The binder covers a mostly helical face of a bacterial Hpt domain-containing protein, where exposed hydrophobic side chains lie between a short loop and several charged residues. It is an antibody Fv, and it meets this surface mainly through its heavy-chain CDR-H3 loop.

Target sequence: MENPIASSIQHVNRARLDEIGMGDPAFTAEIIEIMLEDGATRVKNIRAACNSGFFEEAGKLAHSLKGAALNVGASELANLCAVIDETVRKRGLPCPDELVGSIEKEFTIVADELNKIKCELSA

Starting design: VH: EVQLVESGGGVVQPGGSLRLSCAASGFTFSESIMHWVRQAPGKGLEWVSVINSGGSIKYYADSVKGRFSISRDDSKNSLYLQMNSLRTEDTALYYCAKLQLRADRDTFTIVKNLDVWGQGTTVTVSS VL: QSVLTQPPSASGTPGQRVTISCSGSSSNIRNDGINWYQQLPGTAPKLLIYSNNKRPSGVPDRFSGSKSGTSASLAISGLQSEDEADYYCAAFHVGIGLVFGGGTKLTVL

Structure prediction before any mutation:
């Protein structure tokens, strides 16, 4: 229910994010903004596609979100996206509701961490 | 037109010092990430150093760490390389180069490359 | 440190297809994307290929790149005499540093 060590566990690998941002705070902030805006849209669209039975579309959206997750050092989110894509496109199975819920929950955690990092980069 | 022009090369004895400059035009220098790359006579390209926008982050090749210092002056659109304790193996043509860095929103991919190079300035370290 | 290995030379006749290899190691560098630079005699290097297989504006489509695992390849089809140059592969490694291959001198016979 509670995540008793969530404050000490980082879902965004800051060193990886800084590496991807090429050590440039302005570019790193740009990467974060893309993830916060376009990533949120893709999470909503994954849910909508799964609810409507458009599983191949959900898989394509998940594959795209996996790439974005890796670019912000969010390896847990990237792994969840890979599992959805494999389930629907490789195995031809429906989207599991629990897995989509896990993506939504993980994205919220990642987004909160990214917002904190963005604020630090503004300083 | 985007241009980079290096200067400050010359002949110096081992142990000496030299300061290279790179004058930039045609782009917003203060937002750029800039590199130094060198090429010894008859040899290949060797990366030397990088400085981020704003100058807070600097990296160096192992062969020059502790001897070379990269810097920038955004008010003059200029990049610098201070070279101290020079050795004969530092003899090279020194290029400055601009990093092209952008994120593709559609594919979530990062584009990075050295898209603009100067003509170079020659440094010769000999007794 | 990180090493990118290229053959020191390659050659071909006009109209032929030539390939230049670049071998790296995953142990010392992150292989995100391979760039290729062309250096014509007496000139500065010029970006030829970026992100493994993409061409900047102005680079003819007879230049192409590919990557598989820790190896990359530059291919030049329809070889022309003005393609005689040195060719360097390059990769970014941890942080914002850069590694160049040793270079390949291409001779057009």
């Amino acid at each position: 229910m509670e995540n008793p060590i969530a404050s000490s566990i980082q879902h965004v690998n800051r060193a990886r994010l800084d590496e991807i941002g090429m050590g440039d705070p302005a570019f790193t902030a740009e990467i974060i903004e893309i993830m916060l805006e376009d990533g949120a849209t893709r999470v909503k669209n994954i849910r909508a596609a799964c609810n409507s039975g458009f599983f191949e579309e959900a898989g394509k959206l998940a594959h795209s979100l996996k790439g974005a997750a890796l670019n912000v050092g969010a390896s847990e989110l990237a792994n969840l996206c890979a599992v959805i894509d494999e389930t629907v496109r490789k195995r031809g199975l429906p989207c599991p509701d629990e897995l989509v819920g896990s993506i939504e929950k993980e994205f919220t955690i990642v987004a909160d961490e990214l917002n904190k990092i963005k604020c630090e980069l503004s300083a | 037109e985007v241009q980079l022009v290096e200067s400050g090369g010359g002949v110096v004895q081992p142990g000496g010092s030299l300061r290279l400059s790179c004058a930039a035009s045609g782009f917003t220098f203060s937002e750029s990430i800039m590199h130094w790359v060198r090429q010894a006579p008859g040899k290949g390209l060797e990366w030397v150093s990088v400085i981020n926008s704003g100058g807070s982050i600097k990296y160096y090749a192992d062969s020059v760490k502790g001897r070379f210092s990269i810097s920038r002056d955004d008010s003059k659109n200029s990049l610098y390389l201070q070279m101290n304790s020079l050795r004969t193996e530092d003899t090279a043509l020194y290029y400055c180069a601009k990093l092209q860095l952008r994120a593709d929103r559609d594919t979530f991919t990062i584009v990075k490359n050295l898209d603009v190079w100067g003509q170079g300035t020659t440094v010769t370290v000999s007794s | 440190q990180s090493v990118l290995t290229q053959p020191p030379s390659a050659s071909g006749t006009p109209g032929q297809r030539v390939t230049i290899s670049c071998s790296g190691s995953s142990s010392n560098i992150r292989n995100d994307g391979i760039n290729w630079y062309q250096q014509l005699p007496g000139t500065a290097p010029k970006l030829l290929i970026y992100s493994n297989n993409k061409r900047p504006s102005g680079v003819p489509d007879r230049f192409s790149g590919s990557k598989s695992g820790t190896s990359a390849s530059l291919a030049i089809s329809g070889l022309q005499s003005e393609d005689e140059a040195d060719y360097y592969c390059a990769a970014f490694h941890v942080g914002i540093g850069l590694v160049f291959g040793g270079g390949t001198k291409l001779t057009v016979l």

Numbering runs sequentially along each chain and follows no antibody scheme. H: and L: mark the binder's heavy and light chains, and residues without a prefix belong to the target. All structures and binding outcomes here are computed, and none has been tested by experiment. Each step mutates the running best and is compared with it.

## Step 1: H:L101I

With H:L101I, the binder is predicted to bind the target less tightly. H:Leu101, in CDR-H3, rests against Met22 and Phe27. Isoleucine is the same size but branches next to the backbone, which may fit this spot poorly. The variant cannot be placed reliably on the target, so that remains an inference. Leucine stays.

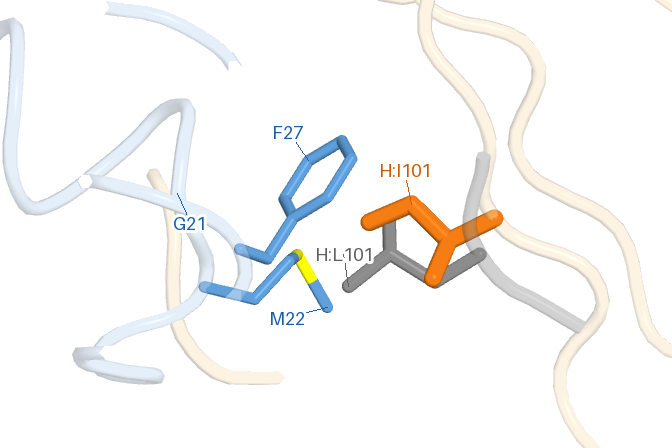
H:L101I near Gly21, Met22 and Phe27, with the old side chain in gray, the new one in orange and target residues in blue. Only one of the repeated predictions is pictured each time, with dashes for its possible hydrogen bonds; the text goes by what most predictions agree on, which may be fewer bonds.

## Step 2: H:F108Y

According to the structural model, H:F108Y decreases binding. H:Phe108, also in CDR-H3, lies against Ile34, Asp38, Arg42 and Ala68, and its backbone hydrogen-bonds to Asn71. Tyrosine adds a hydroxyl that needs both room and a polar partner. It may lack one or the other here, though the variant's pose is too uncertain to tell.

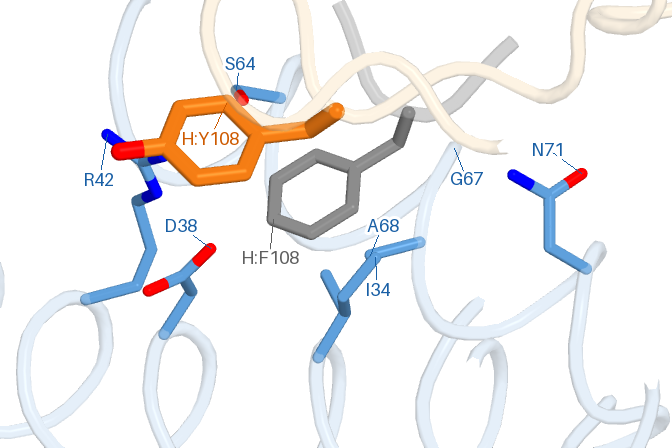
H:F108Y with Ile34, Asp38, Arg42, Ala68 and Asn71.

## Step 3: H:F108S

The predicted effect of H:F108S on binding is strongly unfavorable. Again no dependable pose emerges. Small, polar serine probably leaves empty the space that the ring fills between Ile34 and Ala68. The running best keeps phenylalanine.

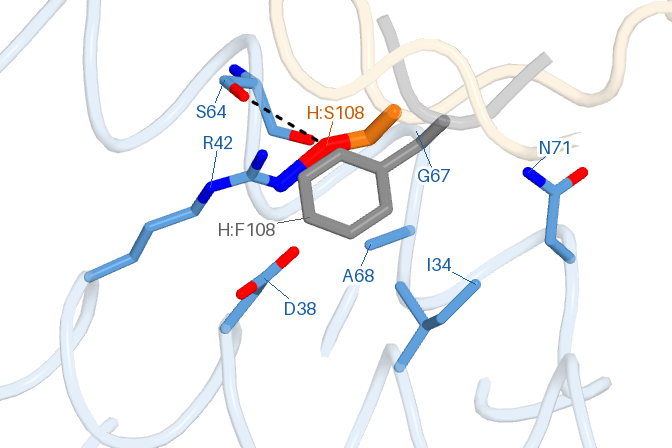
H:F108S amid Ile34, Asp38, Arg42, Ala68 and Asn71.

## Step 4: L:G95S

The L:G95S variant is expected to bind the target worse. L:Gly95, in CDR-L3, only grazes Glu19 and Met22, and the variant has no settled placement, so contacts explain little. Glycine allows backbone angles that other residues resist, and the loop may rely on that freedom. The mutation is dropped.

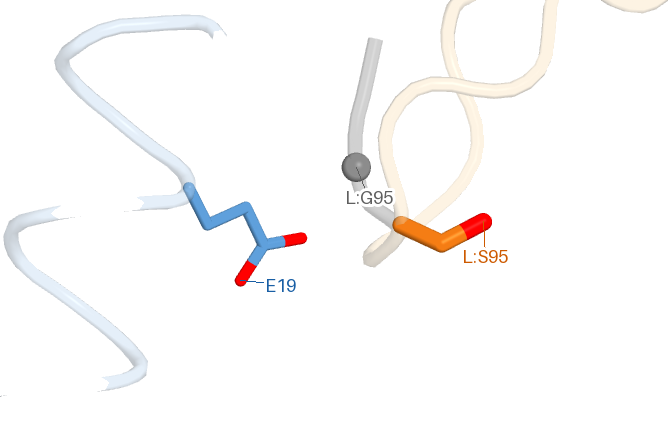
L:G95S beside Glu19, with the variant laid onto the earlier design's pose.

## Step 5: H:L101V

Following H:L101V, the modelled binding is much weaker. Valine branches like isoleucine but is a carbon shorter, so it may struggle to reach Met22 and Phe27 as leucine does. Its pose is also uncertain, but the two results suggest that this position needs reach and dislikes early branching. Leucine remains.

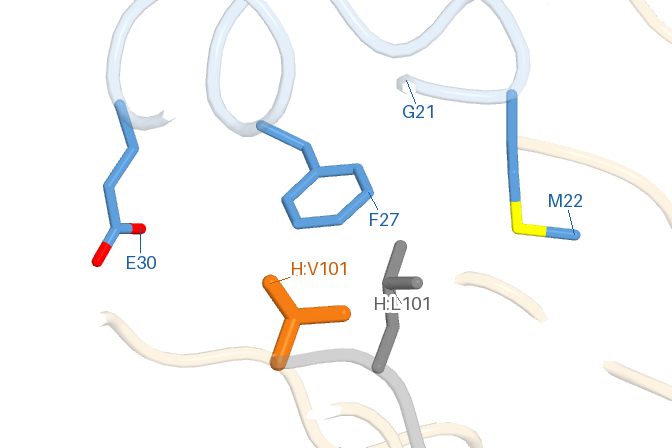
H:L101V with Gly21, Met22, Phe27 and Glu30.

## Step 6: L:I96S

With L:I96S, the binder appears to bind less tightly in the prediction. L:Ile96, in CDR-L3, leans on Met22. Serine still touches Met22 and adds a hydrogen bond to the Glu19 backbone, while H:Phe108 picks up Gly39. However, H:Ile33 and H:Ser53 lose Asp24, and H:Ala103 loses Phe27.

The new bond apparently does not make up for thinner hydrophobic cover on Met22 and the shifts elsewhere. The starting design is still the running best.

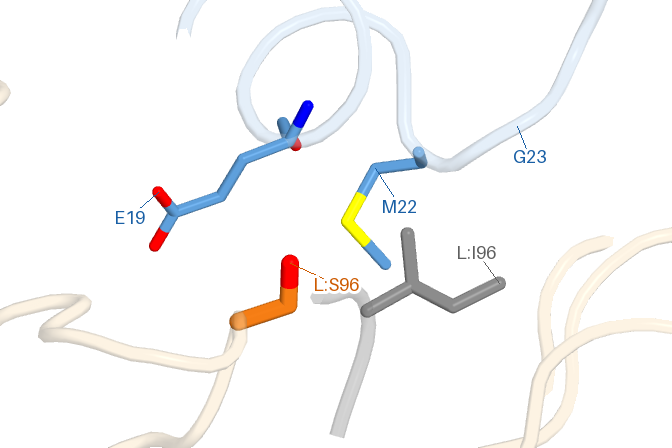
L:I96S next to Glu19, Met22 and Gly23.

## Step 7: H:F108M

According to the structural model, H:F108M increases binding. Methionine keeps the contacts with Ile34, Asp38, Arg42 and Ala68, retains the backbone hydrogen bond to Asn71, and also reaches Met35. A flexible nonpolar chain probably follows this surface better than a rigid ring, while supplying the bulk that serine lacks.

H:Ile33 and H:Ser53 lose Asp24 here too, so that loss alone is unlikely to explain step 6. H:F108M enters the running best.

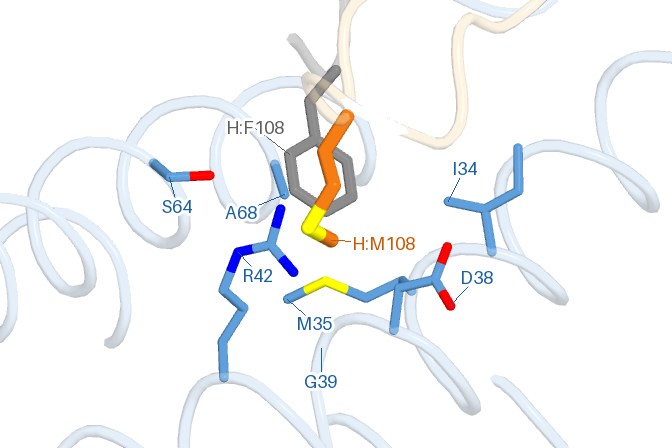
H:F108M among Ile34, Met35, Asp38, Arg42 and Ala68.

## Step 8: H:I110L

H:I110L is computed to be unfavorable for binding. In the running best, H:Ile110 of CDR-H3 touches Phe27, Ile31 and Asn71. Leucine holds the last two but loses Phe27. The two side chains are equally large and similarly hydrophobic, so the position of the branch probably matters. Isoleucine is retained.

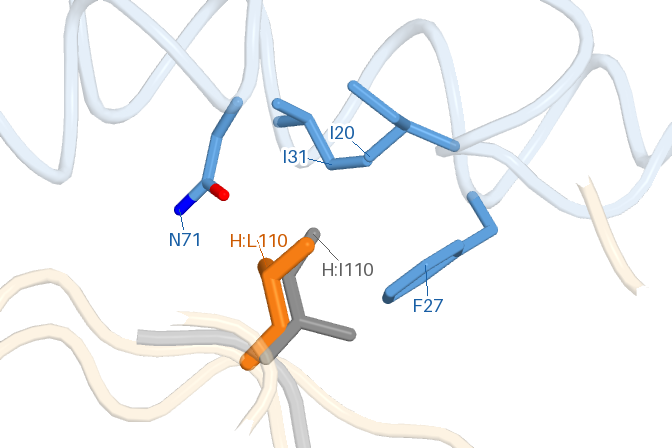
H:I110L with Ile20, Phe27, Ile31 and Asn71.

## Step 9: H:A103P

The H:A103P variant is predicted to bind the target worse. H:Ala103 touches Phe27, and proline extends that contact to Glu30 and Ile34. Elsewhere, a backbone hydrogen bond from L:Gly95 to Glu19 disappears.

The wider contact does not account for the decline. Proline restricts the backbone and removes an amide hydrogen, which may strain CDR-H3. Alanine stays.

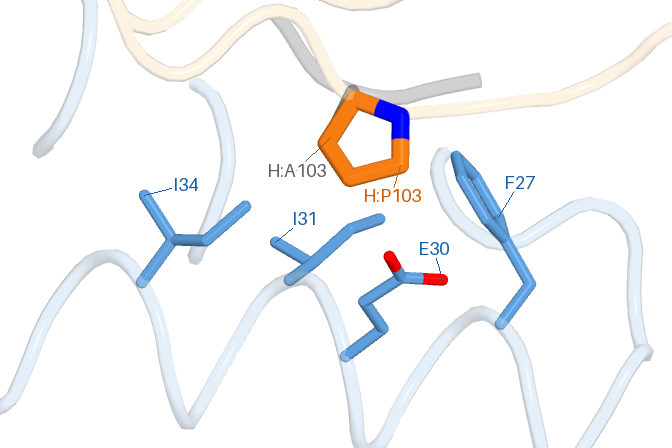
H:A103P against Phe27, Glu30, Ile31 and Ile34.

## Step 10: L:V94D

Following L:V94D, the binder is expected to bind more strongly. L:Val94, in CDR-L3, just brushes Glu19, whereas aspartate sits at the edge of contact with Arg16. H:Asn52 gains a contact with Met22 and H:Met108 one with Gly39, while the L:Gly95 hydrogen bond to Glu19 is lost.

A negative charge near Arg16 is plausibly helpful, but no salt bridge is seen, and the benefit could come from the small rearrangements elsewhere. The running best now carries H:F108M + L:V94D.

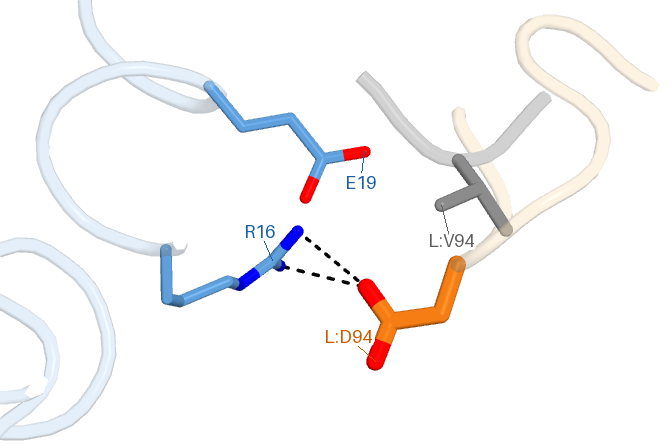
L:V94D near Arg16 and Glu19.

## Step 11: H:V111I

With H:V111I, the binder is predicted to bind about as tightly. Neither valine nor isoleucine at this CDR-H3 position makes lasting contact with the target, which fits the neutral result. A backbone hydrogen bond appears between H:Asp106 and Arg42 without an evident benefit. The mutation is not carried forward.

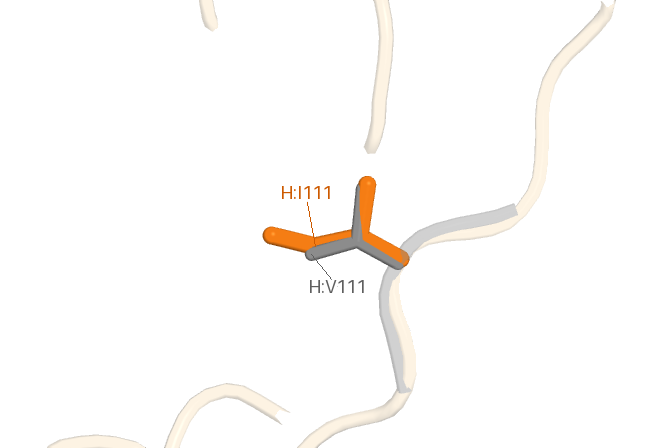
H:V111I, with no target residue close enough to be drawn.

## Step 12: H:L101R

According to the structural model, H:L101R increases binding. Leucine offers only nonpolar contact with Met22 and Phe27. Arginine gives up Met22 but keeps Phe27, forms a salt bridge with Asp24, and hydrogen-bonds to the backbone of Ile20 and Gly21.

These two residues end a helix, where exposed carbonyl oxygens welcome a positively charged donor. Arginine's long, unbranched stem seems to pass along Phe27 and deliver its charge there, consistent with the poor showing of the short, branched isoleucine and valine. H:L101R joins the running best.

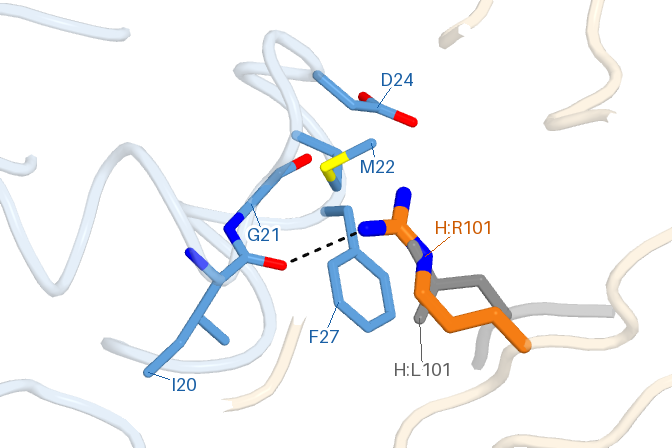
H:L101R with Ile20, Gly21, Met22, Asp24 and Phe27.

## Step 13: H:R101Y

H:R101Y is modelled as strongly unfavorable for binding. Tyrosine still touches Phe27, but the salt bridge to Asp24 and the hydrogen bonds to Ile20 and Gly21 vanish, and H:Ile110 loses Asn71. Bulk against Phe27 thus seems a poor substitute for arginine's polar interactions. Arginine is kept.

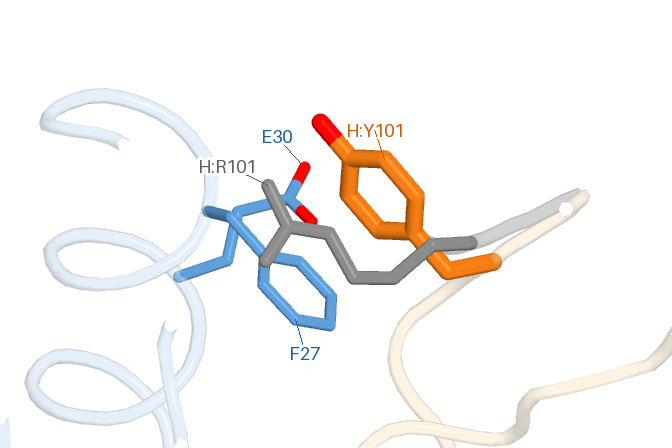
H:R101Y near Phe27 and Glu30, with the old binder laid onto the new pose.

## Step 14: H:R101D

The H:R101D variant is expected to bind the target far worse, and its position on the target is unresolved. Aspartate is short and cannot donate arginine's hydrogen bonds to Ile20 and Gly21. Its negative charge would probably also repel Asp24. The running best is unchanged.

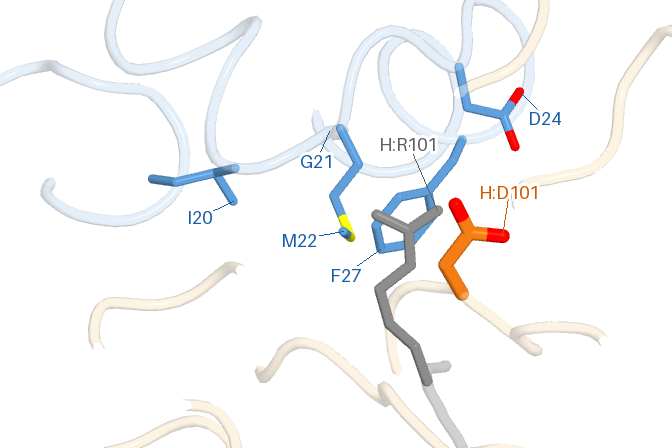
H:R101D by Ile20, Gly21, Asp24 and Phe27.

## Step 15: H:R101E

Following H:R101E, predicted binding is much weaker, again without a trustworthy pose. Glutamate reaches further than aspartate but would bring the same charge toward Asp24 and the backbone oxygens. Since extra length brings no rescue, charge and the lack of donors are the likely problems. Arginine stays.

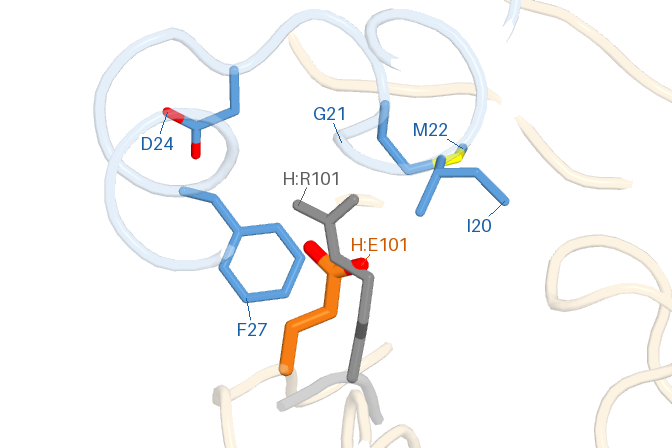
H:R101E by Ile20, Gly21, Asp24 and Phe27.

## What the target wants

The best design overall is H:L101R + H:F108M + L:V94D. It has a confidently modelled interface and is predicted to bind far better than the starting design.

Final design: VH: EVQLVESGGGVVQPGGSLRLSCAASGFTFSESIMHWVRQAPGKGLEWVSVINSGGSIKYYADSVKGRFSISRDDSKNSLYLQMNSLRTEDTALYYCAKLQRRADRDTMTIVKNLDVWGQGTTVTVSS VL: QSVLTQPPSASGTPGQRVTISCSGSSSNIRNDGINWYQQLPGTAPKLLIYSNNKRPSGVPDRFSGSKSGTSASLAISGLQSEDEADYYCAAFHDGIGLVFGGGTKLTVL

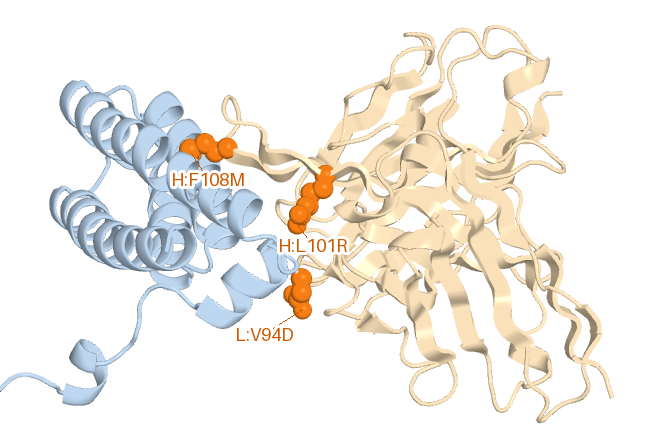
The whole final complex, with the target in pale blue, the binder in pale orange and the side chains that differ from the start as orange spheres.

The predictions favor an interface carried by CDR-H3. At H:101 they favor a long, positively charged donor that lies against Phe27 and reaches Asp24 and the backbone of Ile20 and Gly21. At H:108 they favor a sizeable, flexible, nonpolar side chain between Ile34 and Ala68. Isoleucine at H:110 and alanine at H:103 complete the cover of Phe27. H:Arg105 forms salt bridges with Glu37 and Asp38, although no step tests its contribution.

Around this core, Met22 is enclosed by H:Ile33, H:Asn52, H:Ile57 and L:Ile96. The predictions prefer isoleucine to serine at L:96, glycine to serine at L:95, and aspartate to valine at L:94, near Arg16.

They argue against acidic residues, tyrosine or early branching at H:101, serine or tyrosine at H:108, leucine at H:110 and proline at H:103. Throughout, they appear to reward a side chain whose shape and charge suit its site more than one that simply adds a contact.